The target was a DUF177 domain-containing protein from Nitrospirota.

Target sequence: MKILISEIPDEGLELTIDETLESDVIKLVSPVKGQLSIRKIMPEVVIQGEITASAEHECSRCLKNYTSEISAPIIVTYHPAEELKAEGKCEIREDELETGFYFGDELELTELLKEQILLNVSMKPLCSETCKGICPKCGTDLNVNKCSCTLDKTDSRLEGLKELKELLRRE

Starting binder sequence: QSIREQTFRVVVRVARRASPDQRARLLRLYPGAVARARSPHELAFYTLGVLARWMRRFGFPHAQNIEVRQLMEEILNQ

Co-folded model of the target and the binder:
């Protein structure tokens, strides 16, 4: 979905979103719906609004797929890409919530929408706040069955892996 | 150094300051910017946008956004 900046009215553009979008990184199972206000404060273009979509996720505890609705606010200021090449002309203000760049007369909304949805997915999605997960030894779904495994509170291999990840994070 | 390579190095530098979960989210977002880019210049601009929005979403200080913009300016003006 592309917008021609030269065709945005001086009073702004109100756009209703109802689009089926495809993504390789999030499985959208509904159209993306919402409302966007697009205004020109030349050379900047400001987009404000909110979108919603339903997506399929993998539960972080039990690894089963489930669906949830994602609500993503959109508040982005687009600057012409040319300003970045001209040293000192592109000023990103502290009150500017999110920043984008446009080329020529075109503003591409499709990728912005998908990106904002993904940014609003939980860091650790859960099918339920009470999900019991899987047994780390046998893989039994503890929401459905019980297992007789005796679980060690600390696995020495997992402790070493945690330390390694922390060291890599610090570098 | 090509613009593409220098751009990826900025992404790595920024990602190293993030938690493992924040890095994982960036790695899910960033391939879209790479796939859209039709030139190294487009990659740099899409990268700057993705990093700015990702850093804002996860509460990185505004000064880091400025630092990233300055690095990208240097890359684009070589």

All structures and binding changes described here were predicted by computation, and none was measured.

The first candidate combined R36E in the binder's second helix with R53I in its third, and the predicted effect was negative. Neither it nor the starting design could be placed reliably on the target, so there were no contacts to compare. Losing positive charge may have been unfavorable against an acidic target, but the mutations could not be judged separately. The starting design remained the parent sequence.

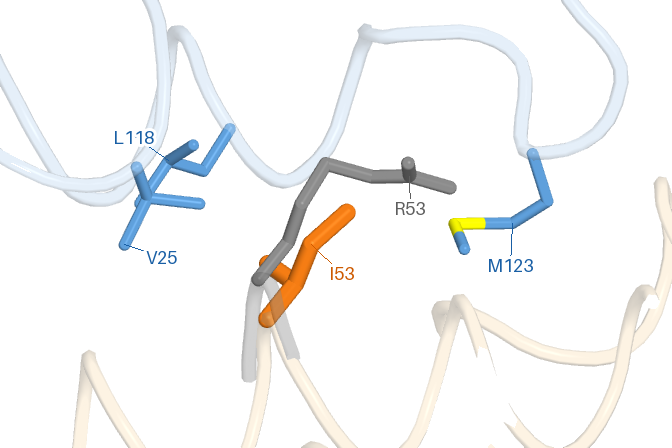
R53I, with the old binder laid onto the new pose near target V25, L118 and M123; the old side chain is gray, the new one orange and target residues blue. Here and below, any dashes link polar atoms that lie close in one sampled model; some don't hold up in repeat predictions, and the text doesn't count them.

With Q70R, in the fourth helix, the modelled interface improved. The binder now took up a defined position on the target, although R70 itself made no lasting contact with it. The added charge might have helped at a distance, but no direct interaction explained the gain. Q70R was carried forward.

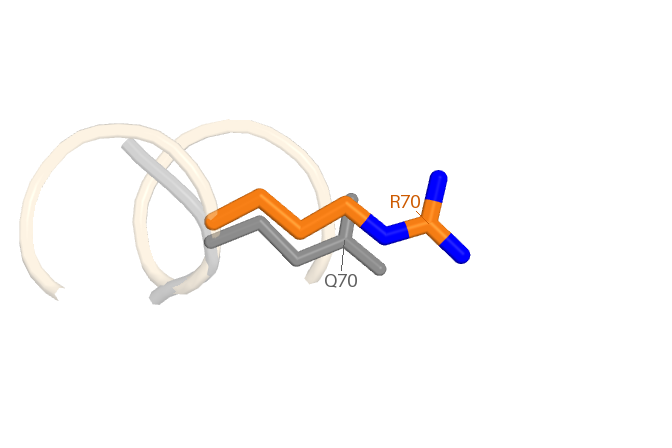
Q70R, with no target residue near enough to be drawn.

Next came R28N, R38Y and F45Y together, and the predicted effect was strongly negative. In the parent sequence, R28 of the second helix hydrogen-bonded to the backbone of target V25 and leaned on target L118, while the loop residue R38 had no regular partner. F45, in the third helix, sat against a hydrophobic patch formed by target A81, L84, F101 and F103. The candidate had no dependable binding mode. Asparagine may have been too short, or a hydroxyl unwelcome in that patch, but no single mutation could be blamed.

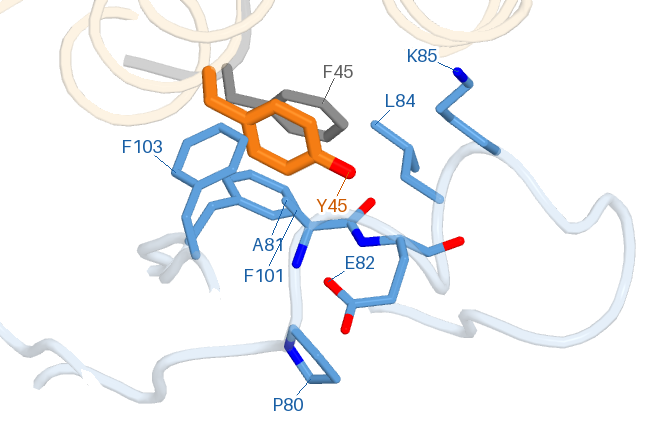
F45Y, laid onto the earlier pose, near target residues including A81, L84, F101 and F103.

The combination of G32T, R36K and R69M made the modelled interface deteriorate sharply. On the second helix, G32 had grazed target E111 and R36 had rested against it, while R69 of the fourth helix lay on target I92. After mutation, the binder's placement became uncertain. Crowding by the branched threonine and loss of the arginines' polar ends were both plausible causes, and all three mutations were dropped.

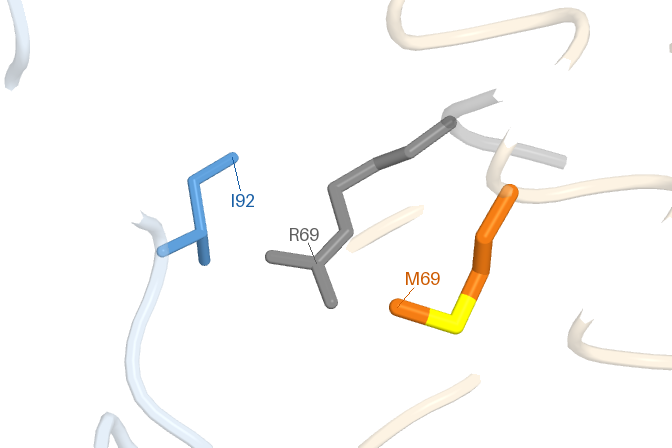
R69M, laid onto the earlier pose, beside target I92.

W54F, in the third helix, had a strongly positive predicted effect. Both the tryptophan and the phenylalanine only brushed target L119, and elsewhere binder Q22 took over from D21 against target M123. Such modest changes hardly accounted for so large a gain. The smaller ring may have fitted better among the binder's own helices, steadying the face presented to the target. This candidate became the parent sequence.

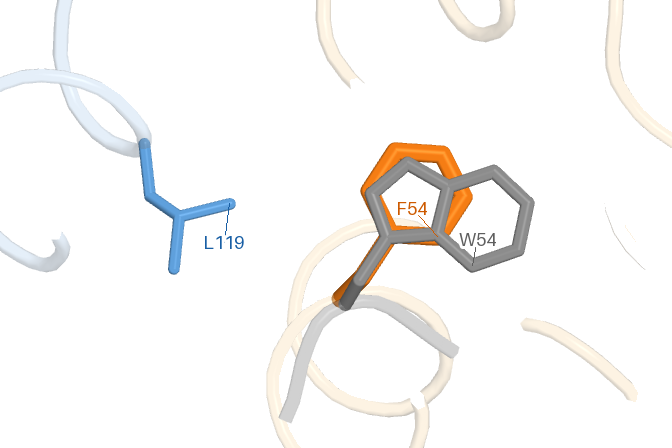
W54F beside target L119.

When R53L was paired with F58N, both in the third helix, the modelled interface deteriorated severely. R53 had formed a salt bridge with target E115, hydrogen-bonded to the backbone of target T99 and lain along target E98 and L112. F58 had covered target L119 and M123. With both replaced, no reliable complex emerged. Leucine could supply none of arginine's polar interactions, and asparagine was a poor match for hydrophobic neighbors, so either or both could have been responsible.

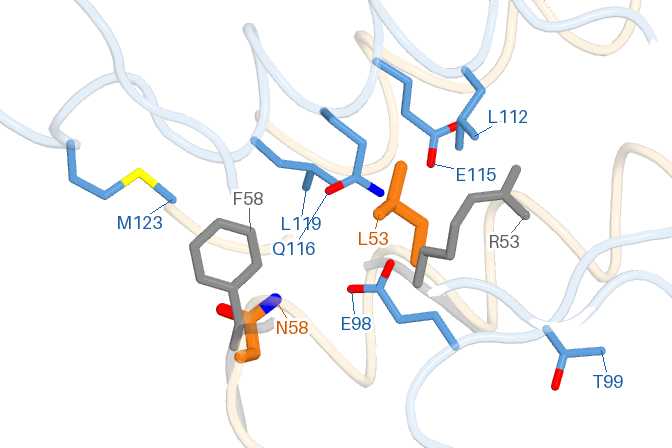
R53L and F58N, laid onto the earlier pose, with target E98, T99, L112, E115, Q116, L119 and M123.

For P31R, in the second helix, the predicted effect was strongly negative. The proline had made no persistent contact with the target, yet the binder lost its defined placement without it. The contacts offered no explanation, though proline might have shaped this helix in a way that its neighbors depended on.

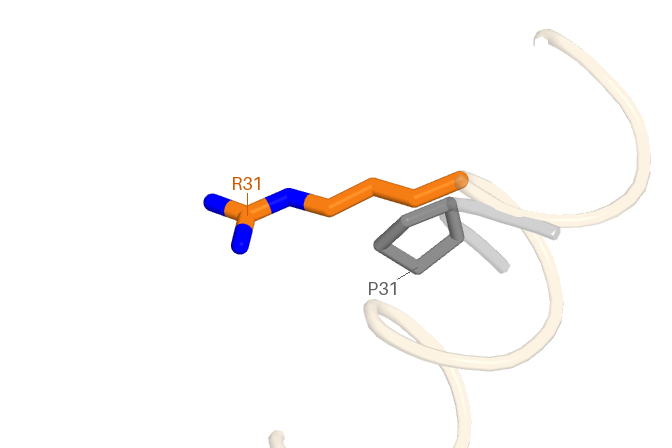
P31R, with no target residue within drawing distance.

The next candidate carried F45L, Y46R and L48Y in the third helix, and the modelled interface improved. L45 kept the patch of target A81, L84, F101 and F103, and R46 lay against target F103 as the tyrosine had. The larger Y48 retained target F101 and also reached target I92. Elsewhere, binder R28 settled against target V25, binder R69 gained a salt bridge with target E94, and binder E73 hydrogen-bonded to the backbone of target I92. A closer fit along that target loop probably helped, although the credit belonged to the set. All three mutations entered the parent sequence.

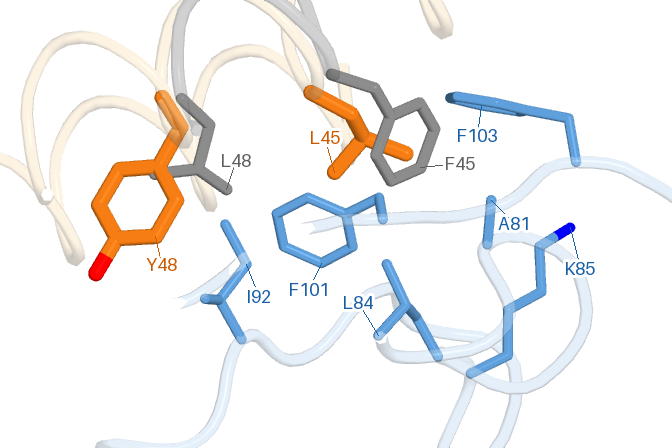
F45L and L48Y with target A81, L84, K85, I92, F101 and F103.

N77G, near the end of the fourth helix, caused a large deterioration in the modelled interface. Asparagine had nestled against target K89 and C90 and hydrogen-bonded to the backbone of the latter, whereas glycine held no contact. The recently gained links from binder Y48, R69 and E73 to target I92 and E94 also disappeared, and new packing against target L84 and L97 did not compensate. N77 seemed to pin this loop, and glycine may also have loosened the helix end.

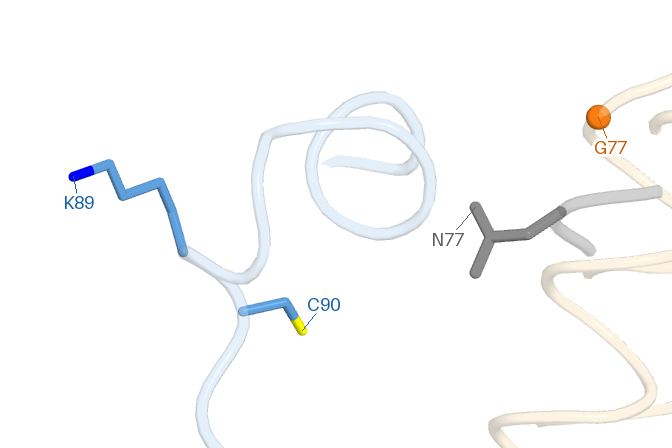
N77G beside target K89 and C90.

P31R was then combined with H41E, in the third helix, and the predicted effect was strongly negative. Position 31 had no stable target contact before or after, while E41 just reached target K85, where histidine had had no firm partner. The binder shifted, gaining among other contacts a salt bridge from its R36 to target E111, but its Q22 left target M123 and its R25 lost the hydrogen bond to target S122. Given its earlier result alone, P31R was the likelier cause.

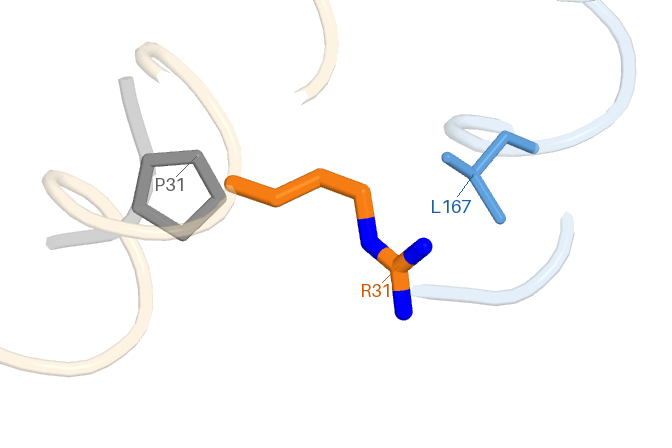
P31R with target L167.

With R25K, L45V and R56I, the modelled interface deteriorated markedly. R25, in the second helix, had hydrogen-bonded to the backbone of target L118, V121 and S122. Lysine lost the bond to target S122 and the packing against target V121. V45 kept the same neighbors as leucine, and I56, in the third helix, touched target L97 as well as arginine's partner, target E98. Binder R57 changed polar partners, and binder R69 and E73 lost their bonds to target E94 and I92. Lysine's more limited hydrogen bonding was a reasonable suspect, but it was not tested alone.

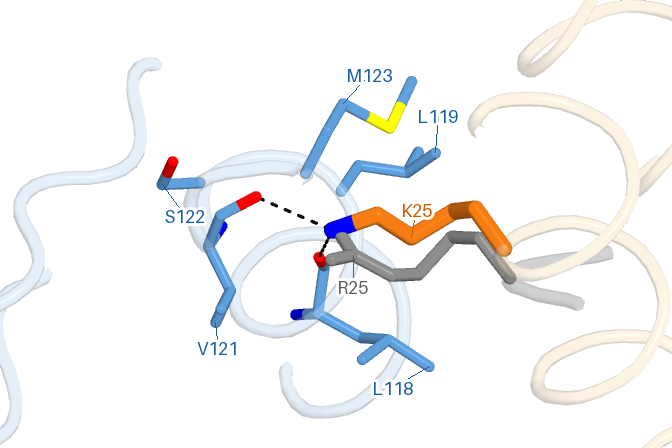
R25K with target L118, L119, V121, S122 and M123.

The predicted effect of F54S was negative. Serine, like phenylalanine, made only glancing contact with target L119. However, binder R25 lost its hydrogen bonds to the backbone of target L118 and V121, and binder Q22 left target M123, while binder D21 engaged target S122 and M123. Since phenylalanine outranked both the larger tryptophan and the small, polar serine, it probably provided the bulk needed to position nearby interface residues. F54 stayed.

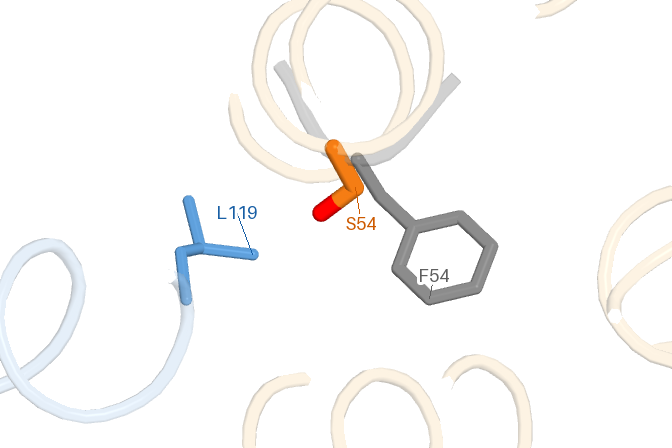
F54S beside target L119.

D21E, in the second helix, came together with F58Y, and the modelled interface improved. Aspartate had only skimmed target M123 and K124, whereas the longer glutamate rested on M123. Y58 preserved the ring's contacts with target L119 and M123 and added a hydrogen bond to the backbone of L119. Binder R57 also gained a hydrogen bond to target N120 and binder R53 reached target V76, although binder R28 left target L118. Either mutation could have helped, and both joined the parent sequence.

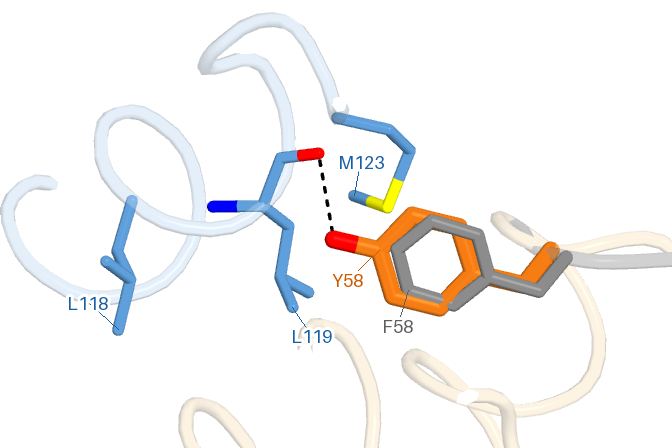
F58Y with target L118, L119 and M123.

R25H had a strongly negative predicted effect. Arginine's hydrogen bonds to the backbone of target L118, V121 and S122 all vanished, and histidine touched only target M123. Here a target helix gave way to a loop, an arrangement that typically exposes backbone carbonyls. Histidine presumably lacked the reach and the spread of donors to engage them.

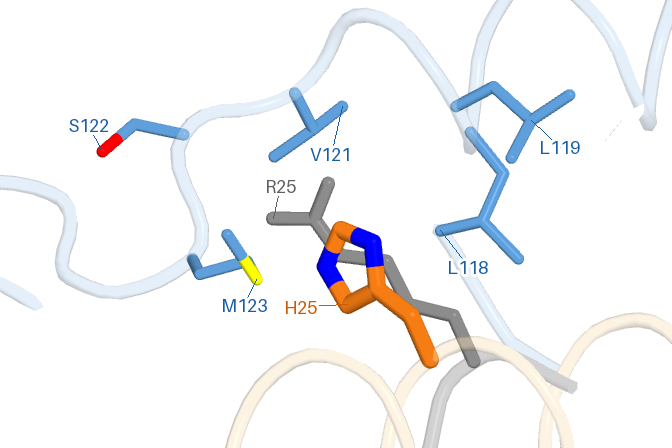
R25H with target L118, L119, V121, S122 and M123.

After R38L, in the loop between the second and third helices, the modelled interface deteriorated greatly. Arginine had made only marginal contact with target F103, and leucine made none that persisted. Binder E42 and R46 both came away from target F103, with R46 forming a salt bridge to target E111 as binder R36 left it. R38 may therefore have acted indirectly, by setting up the start of the third helix.

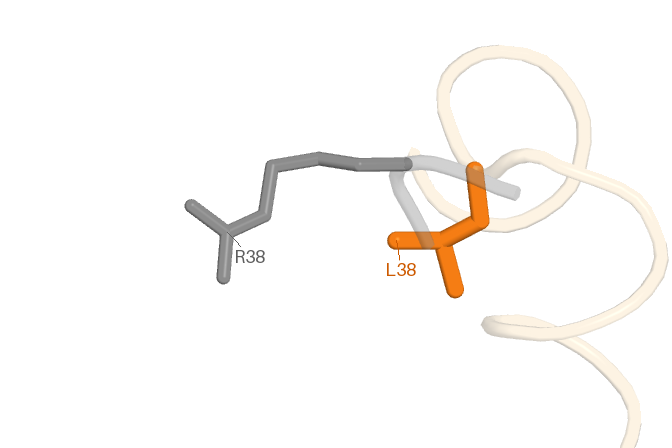
R38L, with the old binder laid onto the new pose and no target residue close enough to show.

R57F followed, in the third helix, with a large negative predicted effect. Phenylalanine still lay against target L119 and touched target N120, but it could not make arginine's hydrogen bond to the latter. Binder R25, R36 and R53 also lost some packing, despite gains around target L118 and L119. The site appeared to suit a flexible side chain with a polar tip better than a rigid ring.

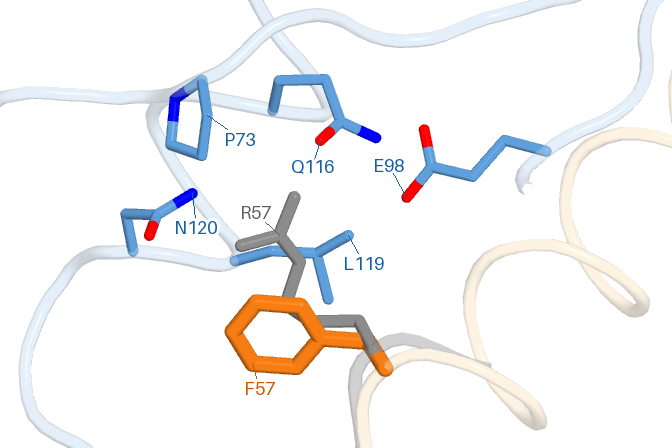
R57F with target P73, E98, Q116, L119 and N120.

With R25A, the modelled interface deteriorated sharply. Alanine removed nearly all of the side chain that had engaged target L118, V121, S122 and M123, and the binder could no longer be placed with confidence. Together with the histidine and lysine candidates, this suggested that both the length and the guanidinium group of arginine mattered.

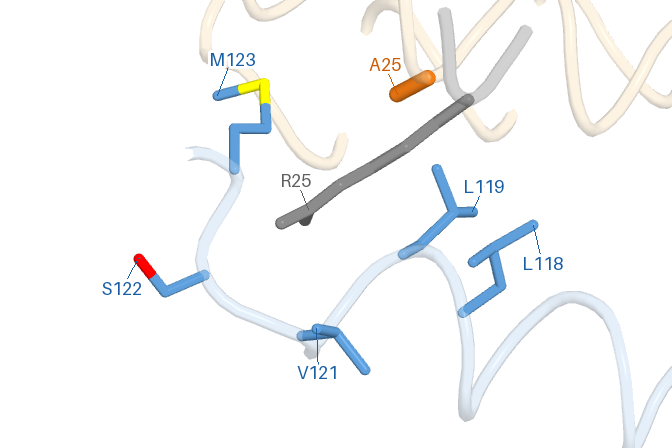
R25A with target L118, L119, V121, S122 and M123.

The best design overall was thus the candidate that added D21E and F58Y to Q70R, W54F, F45L, Y46R and L48Y. Its modelled interface was well defined and greatly improved over the start.

Final binder sequence: QSIREQTFRVVVRVARRASPEQRARLLRLYPGAVARARSPHELALRTYGVLARFMRRYGFPHAQNIEVRRLMEEILNQ

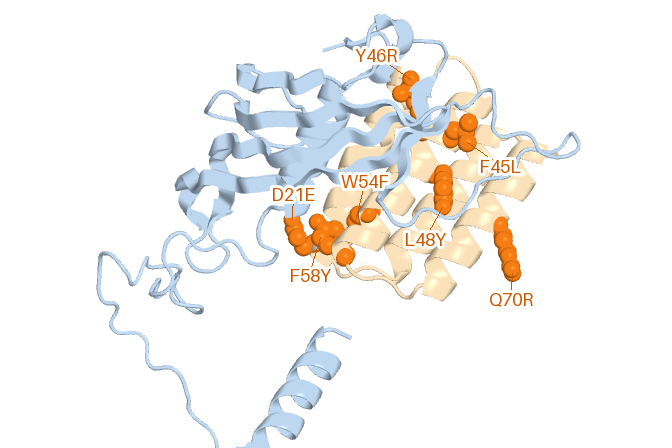
The whole final complex, with the target pale blue, the binder pale orange and the side chains that differ from the start as orange spheres.

Overall, the predictions favored a binder that hydrogen-bonded to the target's exposed backbone while covering the hydrophobic side chains nearby. Along target L118 to M123, that meant arginine at binder positions 25 and 57, with Y58 and E21 favored as a pair. Along the target loop from K89 to E94, it meant asparagine at binder position 77, accompanied by R69 and E73. Binder L45 and Y48 covered the hydrophobic surface around target F101, and binder R53 complemented target E115, though these positions were only ever mutated in combination.

Residues with little or no target contact also counted, and the predictions favored phenylalanine at binder position 54, proline at 31, and arginine at 38 and 70. They argued against shortening R25, exchanging R38 or R57 for a hydrophobic residue, putting glycine at 77, or making position 54 either bulkier or small and polar.